# Reshaping a minibinder's interface with a PIN-domain protein

The target is a predicted nucleic acid-binding protein with a PIN domain, from an unclassified Candidatus Kentron, and this sequence may cover only one domain of it: MKQICIDTHLLIWGVQGHASAGQEEMVPRTKTFFQDCRKSKLRVMVPSIVVGEFLMGIEINDHVDTVKRLQNSFILQPYDSLAAVVFARLWRERKESGLLESIRSESPPVTRSESKADAMIVATAIAAKAGIIYSHDMGLKKFADKDISVIEMPRKEYQVNAPLQYPPAQ

The starting binder is a helical miniprotein of 86 residues: GKKKEKKALRYAIEMKILQILSEEDPSPEQRKIQKGLVAMLQNLDDPKKAAEKIKELGLTKEEVLKALNEYKKEHAKEIKEYEKAQ

Structure prediction before any mutation:
């Protein structure tokens, strides 16, 4: 399937154009990545929980227009019954293997709520048959384990003098 | 120097992964190669660990390298230009 999944940080960096101090280079890196996806005609899937997390940082009056903009560029993937079944299986497996306890005891620790959000992202990606998840989140990568690959964006940064473009609607 | 060559290798792996992902209906073998490239990417500084992860996928390091080297040959100019820009 010609589809990849992304997490909330890629929306913040690549759509909103915002980065925390020390992460400014992620903005051009993500915009370049979206350009590469466009050139390759890759479908870029955004799980509905990721849309929600992104919208938490957006003024309420702008939510509808923001969703319309995202729909023009991304596949907004709903959290459906299949994703719920996958989530339940993965959560049980990670609890039984001890991985949830391991993730929560790391430095810095990942909370149970954060692990559940990561699990919902992974489950949505698997249910929608995404080939890979692009994310820089270690908790998400660890939760995904062997069930779906999680990798960082290519280290191909946008050149200062080149214009930036967002991915076209799929 | 050597840092630029390593960055070029990482870039080639990343772009081959993206190429496989962009195929409309990749074969099971291509999906295994993709996972092998991910293992190599995540273990660039530890070739033994990369080989172990590749073996767990039912592949050899040579099969993964064959796919990567074919990509590098096909896209040699792009990779060289990337290396020079680093």
């Amino acid at each position: 399937m010609k589809q990849i999944c992304i997490d909330t940080h890629l929306l913040i960096w690549g759509v909103q154009g915002h980065a925390s101090a020390g992460q400014e280079e992620m903005v051009p890196r993500t915009k370049t990545f979206f350009q590469d996806c466009r050139k390759s005609k890759l479908r870029v899937m955004v799980p509905s929980i990721v849309v929600g997390e992104f919208l938490m940082g957006i003024e309420i009056n702008d939510h509808v227009d923001t969703v319309k903009r995202l729909q023009n560029s991304f596949i907004l993937q709903p959290y459906d019954s299949l994703a719920a079944v996958v989530f339940a299986r993965l959560w049980r497996e990670r609890k039984e293997s001890g991985l949830l306890e391991s993730i929560r005891s790391e430095s810095p620790p990942v909370t149970r709520s954060e692990s559940k959000a990561d699990a919902m992202i992974v489950a949505t990606a698997i249910a929608a048959k995404a080939g890979i998840i692009y994310s820089h989140d270690m908790g998400l990568k660890k939760f995904a384990d062997k069930d779906i690959s999680v990798i960082e964006m290519p280290r191909k940064e946008y050149q200062v003098n080149a214009p930036l473009q967002y991915p076209p609607a799929q | 120097g050597k840092k630029k060559e390593k960055k070029a290798l990482r870039y080639a792996i990343e772009m081959k992964i993206l190429q496989i992902l962009s195929e409309e209906d990749p074969s099971p073998e291509q999906r295994k190669i993709q996972k092998g490239l991910v293992a190599m990417l995540q273990n660039l500084d530890d070739p033994k660990k990369a080989a172990e992860k590749i073996k767990e996928l039912g592949l050899t390091k040579e099969e993964v390298l064959k796919a990567l080297n074919e990509y590098k040959k096909e896209h040699a100019k792009e990779i060289k230009e990337y290396e020079k820009a680093q």

The site combines hydrophobic target residues, including I4, L42, I132, Y134 and I151, with a loop carrying P154, R155 and K156. Helix 1 of the binder runs across both regions, helix 2 lies against target residues 149 to 151, and helix 4 reaches target R155.

All structures and outcomes here come from computation, with no affinities measured. Each mutant is made from, and compared with, the best design so far, called the template.

## Helix 1 and the hydrophobic surface

The first mutant is E14→I/L41→Y. Binder E14 rests against target P154 and hydrogen-bonds to the backbone of target R155, while L41, in helix 2, touches target I151. Predicted affinity decreases sharply, and the starting design remains the template. The mutant cannot be placed reliably on the target, so its contacts are unknown. Isoleucine cannot make the side-chain hydrogen bond, and tyrosine may be too bulky beside I151, but the two effects cannot be separated.

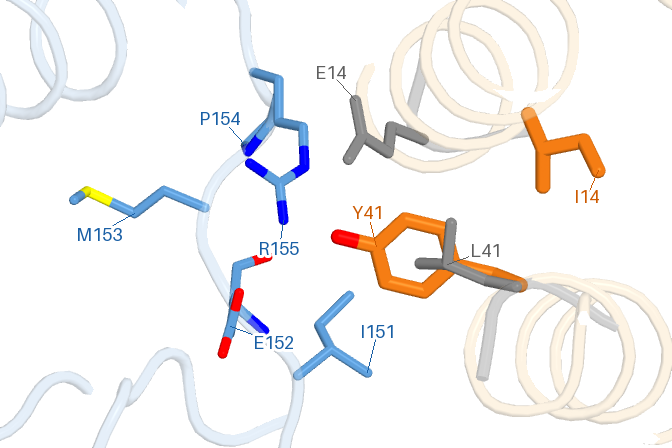
E14→I/L41→Y laid onto the earlier design's pose near target I151, P154 and R155, with old side chains gray, new ones orange and target residues blue. Dashes in these pictures mark polar contacts in a single prediction; the text goes by what most predictions agree on, which may be fewer bonds.

L18→M/L21→V changes two leucines of helix 1. L18 touches target L42, and L21 sits among target I4, G131, I132 and Y134. The pair is predicted to strengthen binding and becomes the template. M18 now meets target F33 and P154, while V21 keeps I4 and I132. Binder E24 gains a backbone-to-backbone hydrogen bond with target M1, and binder Y11 loses touch with target K156. A flexible methionine and a smaller valine may let the helix settle more comfortably, though neither can be credited individually.

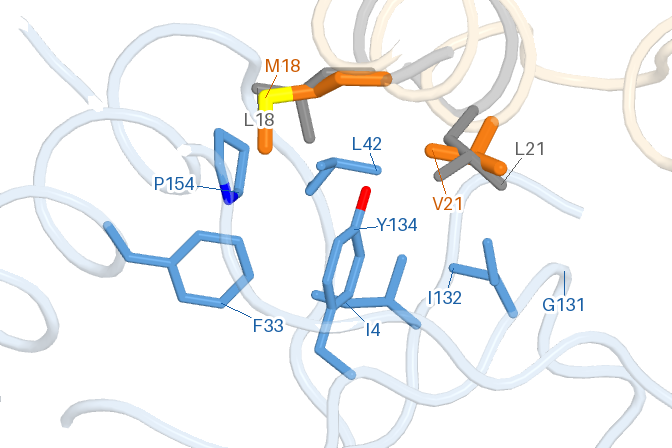
L18→M/L21→V with target I4, F33, L42, I132 and P154.

E14→H replaces only the glutamate that touches target P154 and bonds to the R155 backbone. The modelled interface deteriorates greatly, and the substitution is dropped. H14 still touches P154 but now leans on target Y134 and hydrogen-bonds to it. The binder shifts, taking its I17 away from target I151 and its M18 away from target F33. Both mutants that replace E14 fare badly, suggesting that its backbone bond holds the helix in register.

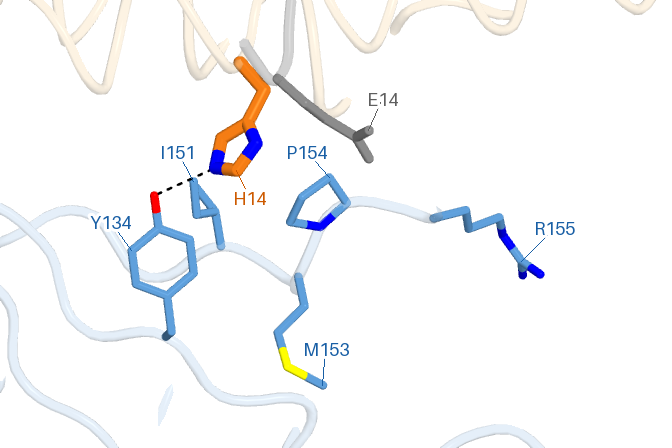
E14→H with target Y134, P154 and R155.

Further along helix 1, S22→V alters a serine lying against target L42. This is expected to reduce affinity severely, so serine stays. No dependable binding geometry emerges, leaving no contacts to explain the result. Valine might seem a natural partner for leucine, but its branched side chain may not fit here.

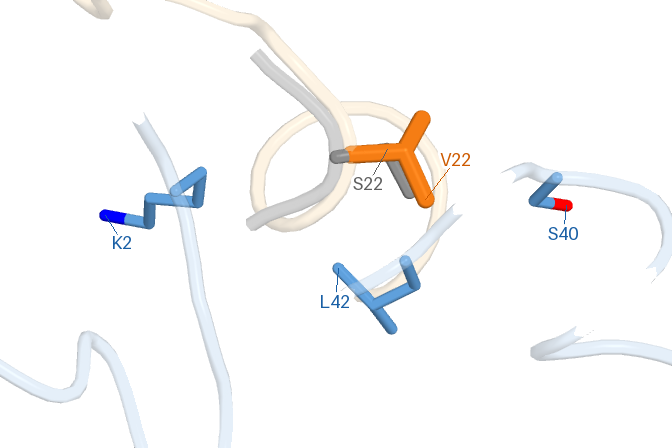
S22→V with target K2, S40 and L42.

In V21→A/S22→R, the valine touching target I4 and I132 shrinks, and the serine beside target L42 becomes long and charged. Predicted affinity falls steeply, and the template is unchanged. Again the binder's placement is uncertain. Alanine may leave the hydrophobic patch underfilled, and arginine may crowd position 22, as valine might have. Either could be responsible.

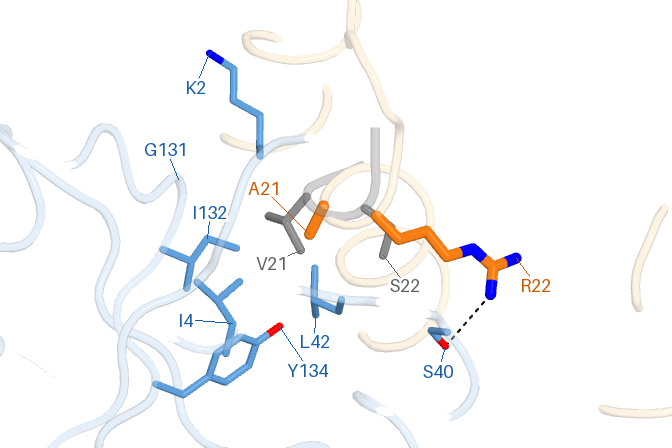
V21→A/S22→R with target I4, S40, L42 and I132.

## The polar rim and surrounding positions

Q42→D lies in helix 2, where the binder's glutamine touches target K141 and hydrogen-bonds to the backbone of target V150. The modelled interface improves, and this mutant becomes the template. D42 gives up the backbone bond and forms a salt bridge with K141, while binder Y11 regains target K156. Pairing a carboxylate with the lysine's positive charge probably outweighs the lost neutral bond.

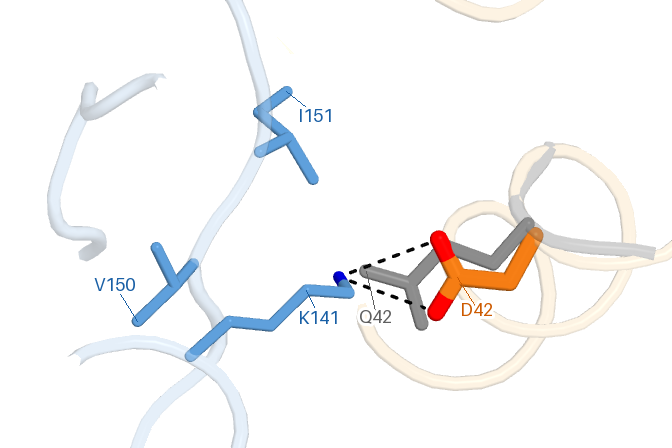
Q42→D with target K141, V150 and I151.

E56→Q removes a charge in helix 3, from a residue with no persistent target contact. Predicted affinity is essentially unchanged, and the template keeps E56. Glutamine finds no lasting partner either, which suggests that this position lies outside the working interface.

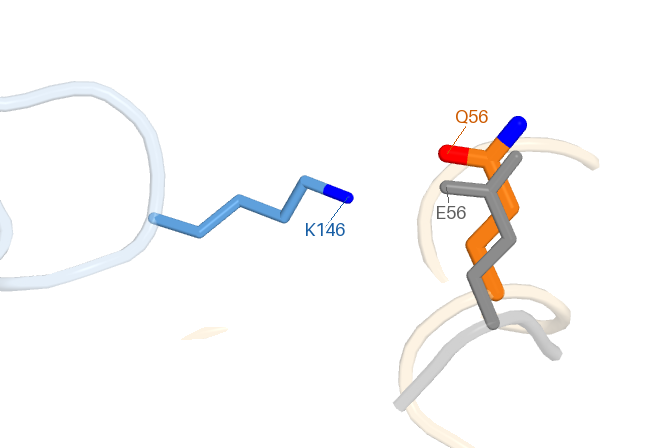
E56→Q with target K146.

Y11→H/E24→W changes both ends of the helix 1 region. Y11 rests against target K156. E24, in the loop after the helix, makes its backbone bond with target M1 and a salt bridge with target R43. The combination is predicted to weaken binding and is set aside. H11 has no stable contact, and W24 leans on target K2 in place of both polar interactions. Binder V21 picks up target L42, but binder Y82 no longer lies against target R155. Lost contacts at either substituted position could explain the decline.

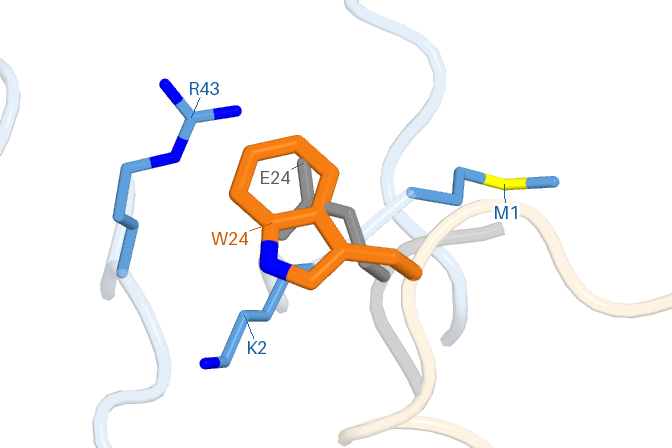
E24→W with target M1, K2 and R43.

The mutant D42→N/E56→L neutralizes the aspartate paired with target K141, along with the noncontacting glutamate of helix 3. Predicted affinity decreases, and neither substitution is kept. N42 still hydrogen-bonds to K141, L56 stays clear of the target, and binder Y82 loses its packing against target R155. Since asparagine resembles aspartate in shape, the missing charge is the likeliest cause, although leucine's effect is not isolated.

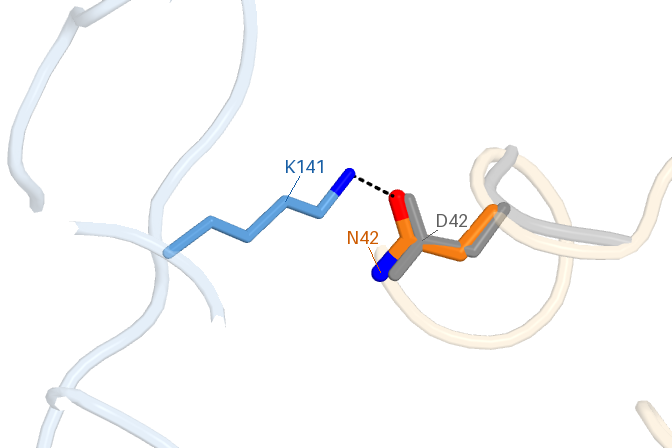
D42→N with target K141.

D42→K/A85→T reverses the charge facing target K141 and changes a helix 4 alanine that only grazes target E157. The modelled interface deteriorates, so the template stands. K42 hydrogen-bonds to the backbone of target V150, as the original glutamine did, but cannot pair with K141. T85 makes no lasting contact. Despite the accompanying substitution, the result fits a preference for an acid at binder position 42.

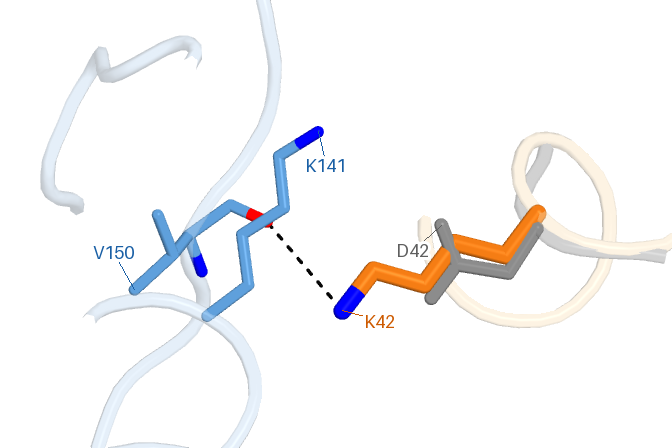
D42→K with target K141 and V150.

E24→R reverses the charge of the loop residue that holds target M1 and R43. It is expected to reduce affinity and is not carried forward. R24 merely brushes target M1 and K2, the salt bridge and backbone bond are gone, and binder Y82 again loses its packing against target R155. With K2 and R43 nearby, this part of the target probably suits an acid, a reading that also fits the tryptophan mutant.

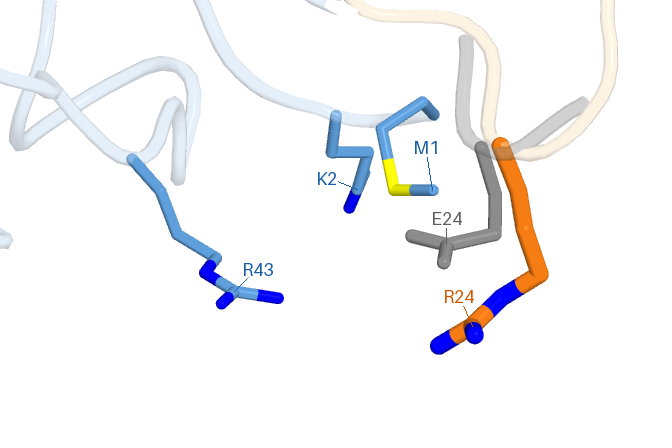
E24→R with target M1, K2 and R43.

V21→E/Q86→D introduces acids at the valine touching target I4 and I132 and at the terminal glutamine, which skims target E157. A large loss of affinity is predicted, and the mutant is discarded. E21 touches target I4, L42, G131 and I132 and hydrogen-bonds to the G131 backbone, while binder Q34 loses its own bond there. Binder E24 trades its bond with target M1 for a salt bridge with target K2. D86 remains marginal. Burying a charge among hydrophobic residues is the probable cost, though untested alone, and the extra contacts do not make up for the loss.

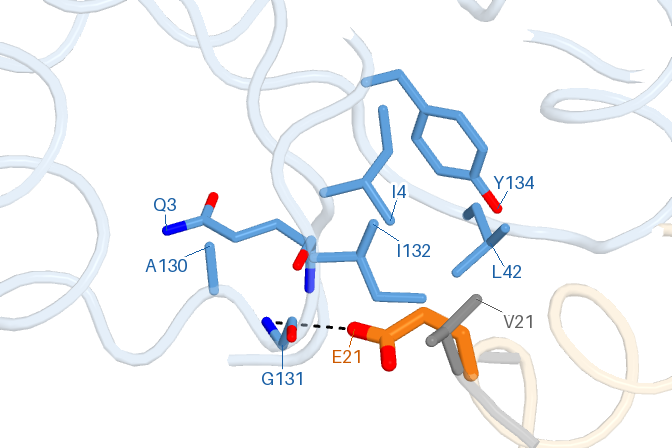
V21→E with target I4, L42, G131 and I132.

## Around the target's lysines and R155

R10→E changes a helix 1 arginine that lies against target R155 despite their like charges. Predicted affinity decreases, so R10 stays. E10 does form a salt bridge with R155, and the contacts alone do not explain the result. Arginines can stack their flat guanidinium groups, and such packing may be worth more here than an exposed ion pair.

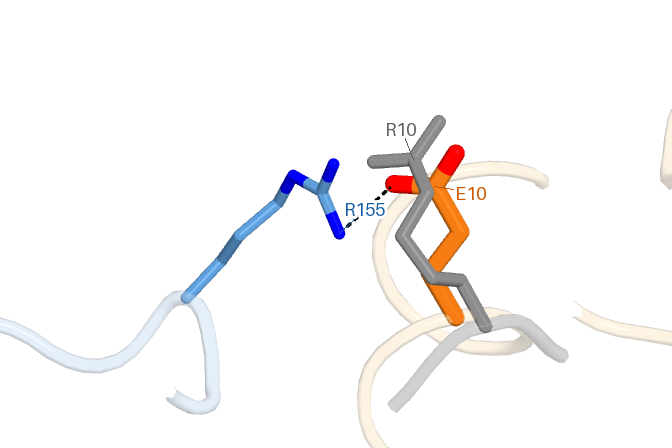
R10→E with target R155.

E56→K reverses the charge at the helix 3 position that has no regular partner on the target. The modelled interface is about as good as before, and the template is retained. Lysine also makes no sustained contact, supporting the view that charge matters little here.

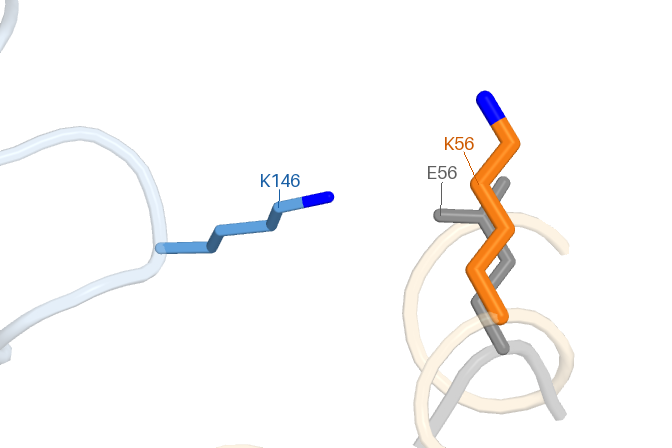
E56→K with target K146.

R10→H/Y82→F changes two residues lying against target R155. Y82, in helix 4, also hydrogen-bonds to that arginine's backbone. The pair is predicted to weaken binding markedly and is not adopted. H10 and F82 both make only glancing contact with R155. Binder Y11 loses target K156, binder S22 loses target L42, and binder Q34 moves its hydrogen bond from target G131 to S149. Loosening the hold on R155 may unsettle the wider interface.

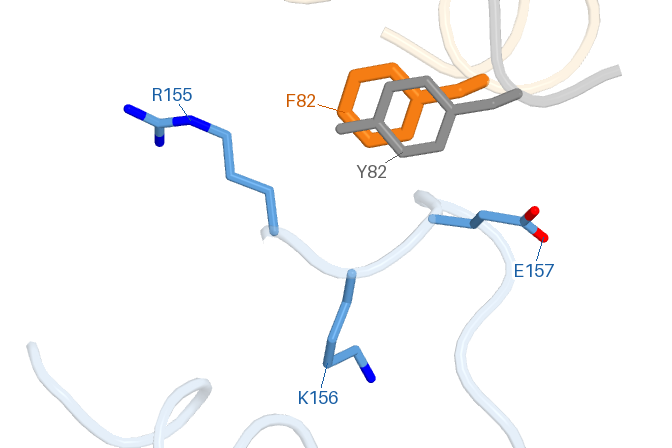
Y82→F with target R155, K156 and E157.

Y82→F alone removes the hydroxyl that bonds to the backbone of target R155, leaving R10 in place. Predicted affinity holds roughly steady, and the template keeps tyrosine. F82 only brushes target R155, K156 and E157, so the hydrogen bond appears dispensable in this setting. The preceding decline therefore probably comes from R10→H, alone or in combination with Y82→F.

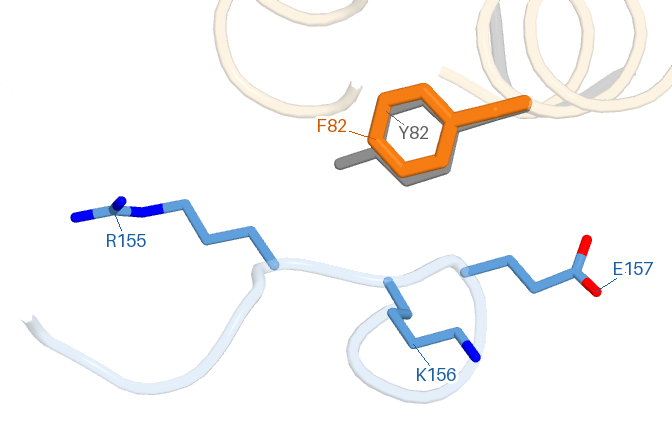
Y82→F with target R155, K156 and E157.

## What the target wants

The best design carries L18→M/L21→V/Q42→D. Its interface is modelled with confidence, and it is predicted to bind far more strongly than the starting design.

Its sequence is: GKKKEKKALRYAIEMKIMQIVSEEDPSPEQRKIQKGLVAMLDNLDDPKKAAEKIKELGLTKEEVLKALNEYKKEHAKEIKEYEKAQ

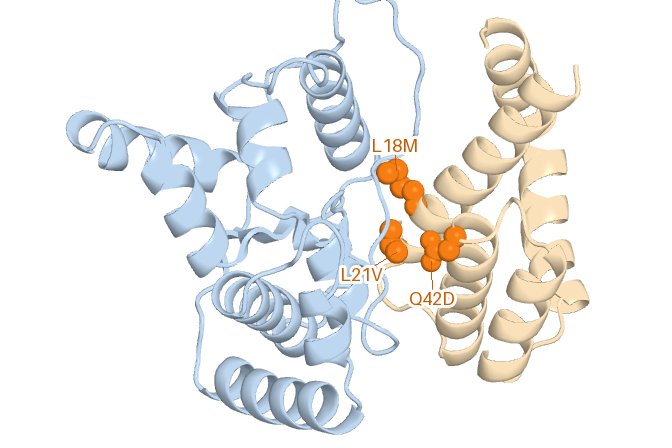
The final complex, with the target pale blue, the binder pale orange and side chains that differ from the start shown as orange spheres.

The predictions favor a closely fitted hydrophobic center. Binder M18 meets target F33 and P154, and binder V21 meets target I4 and I132, a pair of substitutions supported only together. Binder I17, V38 and L41 cover target I151, and the small S22 suits the space beside target L42.

Around that center, the predictions favor three binder acids: E14 for the backbone of target R155, E24 for target M1 and R43, and D42 for target K141. At binder position 10, arginine is preferred even though it faces another arginine. Binder position 56 tolerates glutamine or lysine, and position 82 tolerates phenylalanine while R10 is present.

The modelled results argue against replacing those acids or R10, enlarging S22 and, less directly, putting alanine or a charge at binder position 21. A new salt bridge or hydrogen bond is no guarantee of higher predicted affinity, so each should be weighed against the interactions it displaces.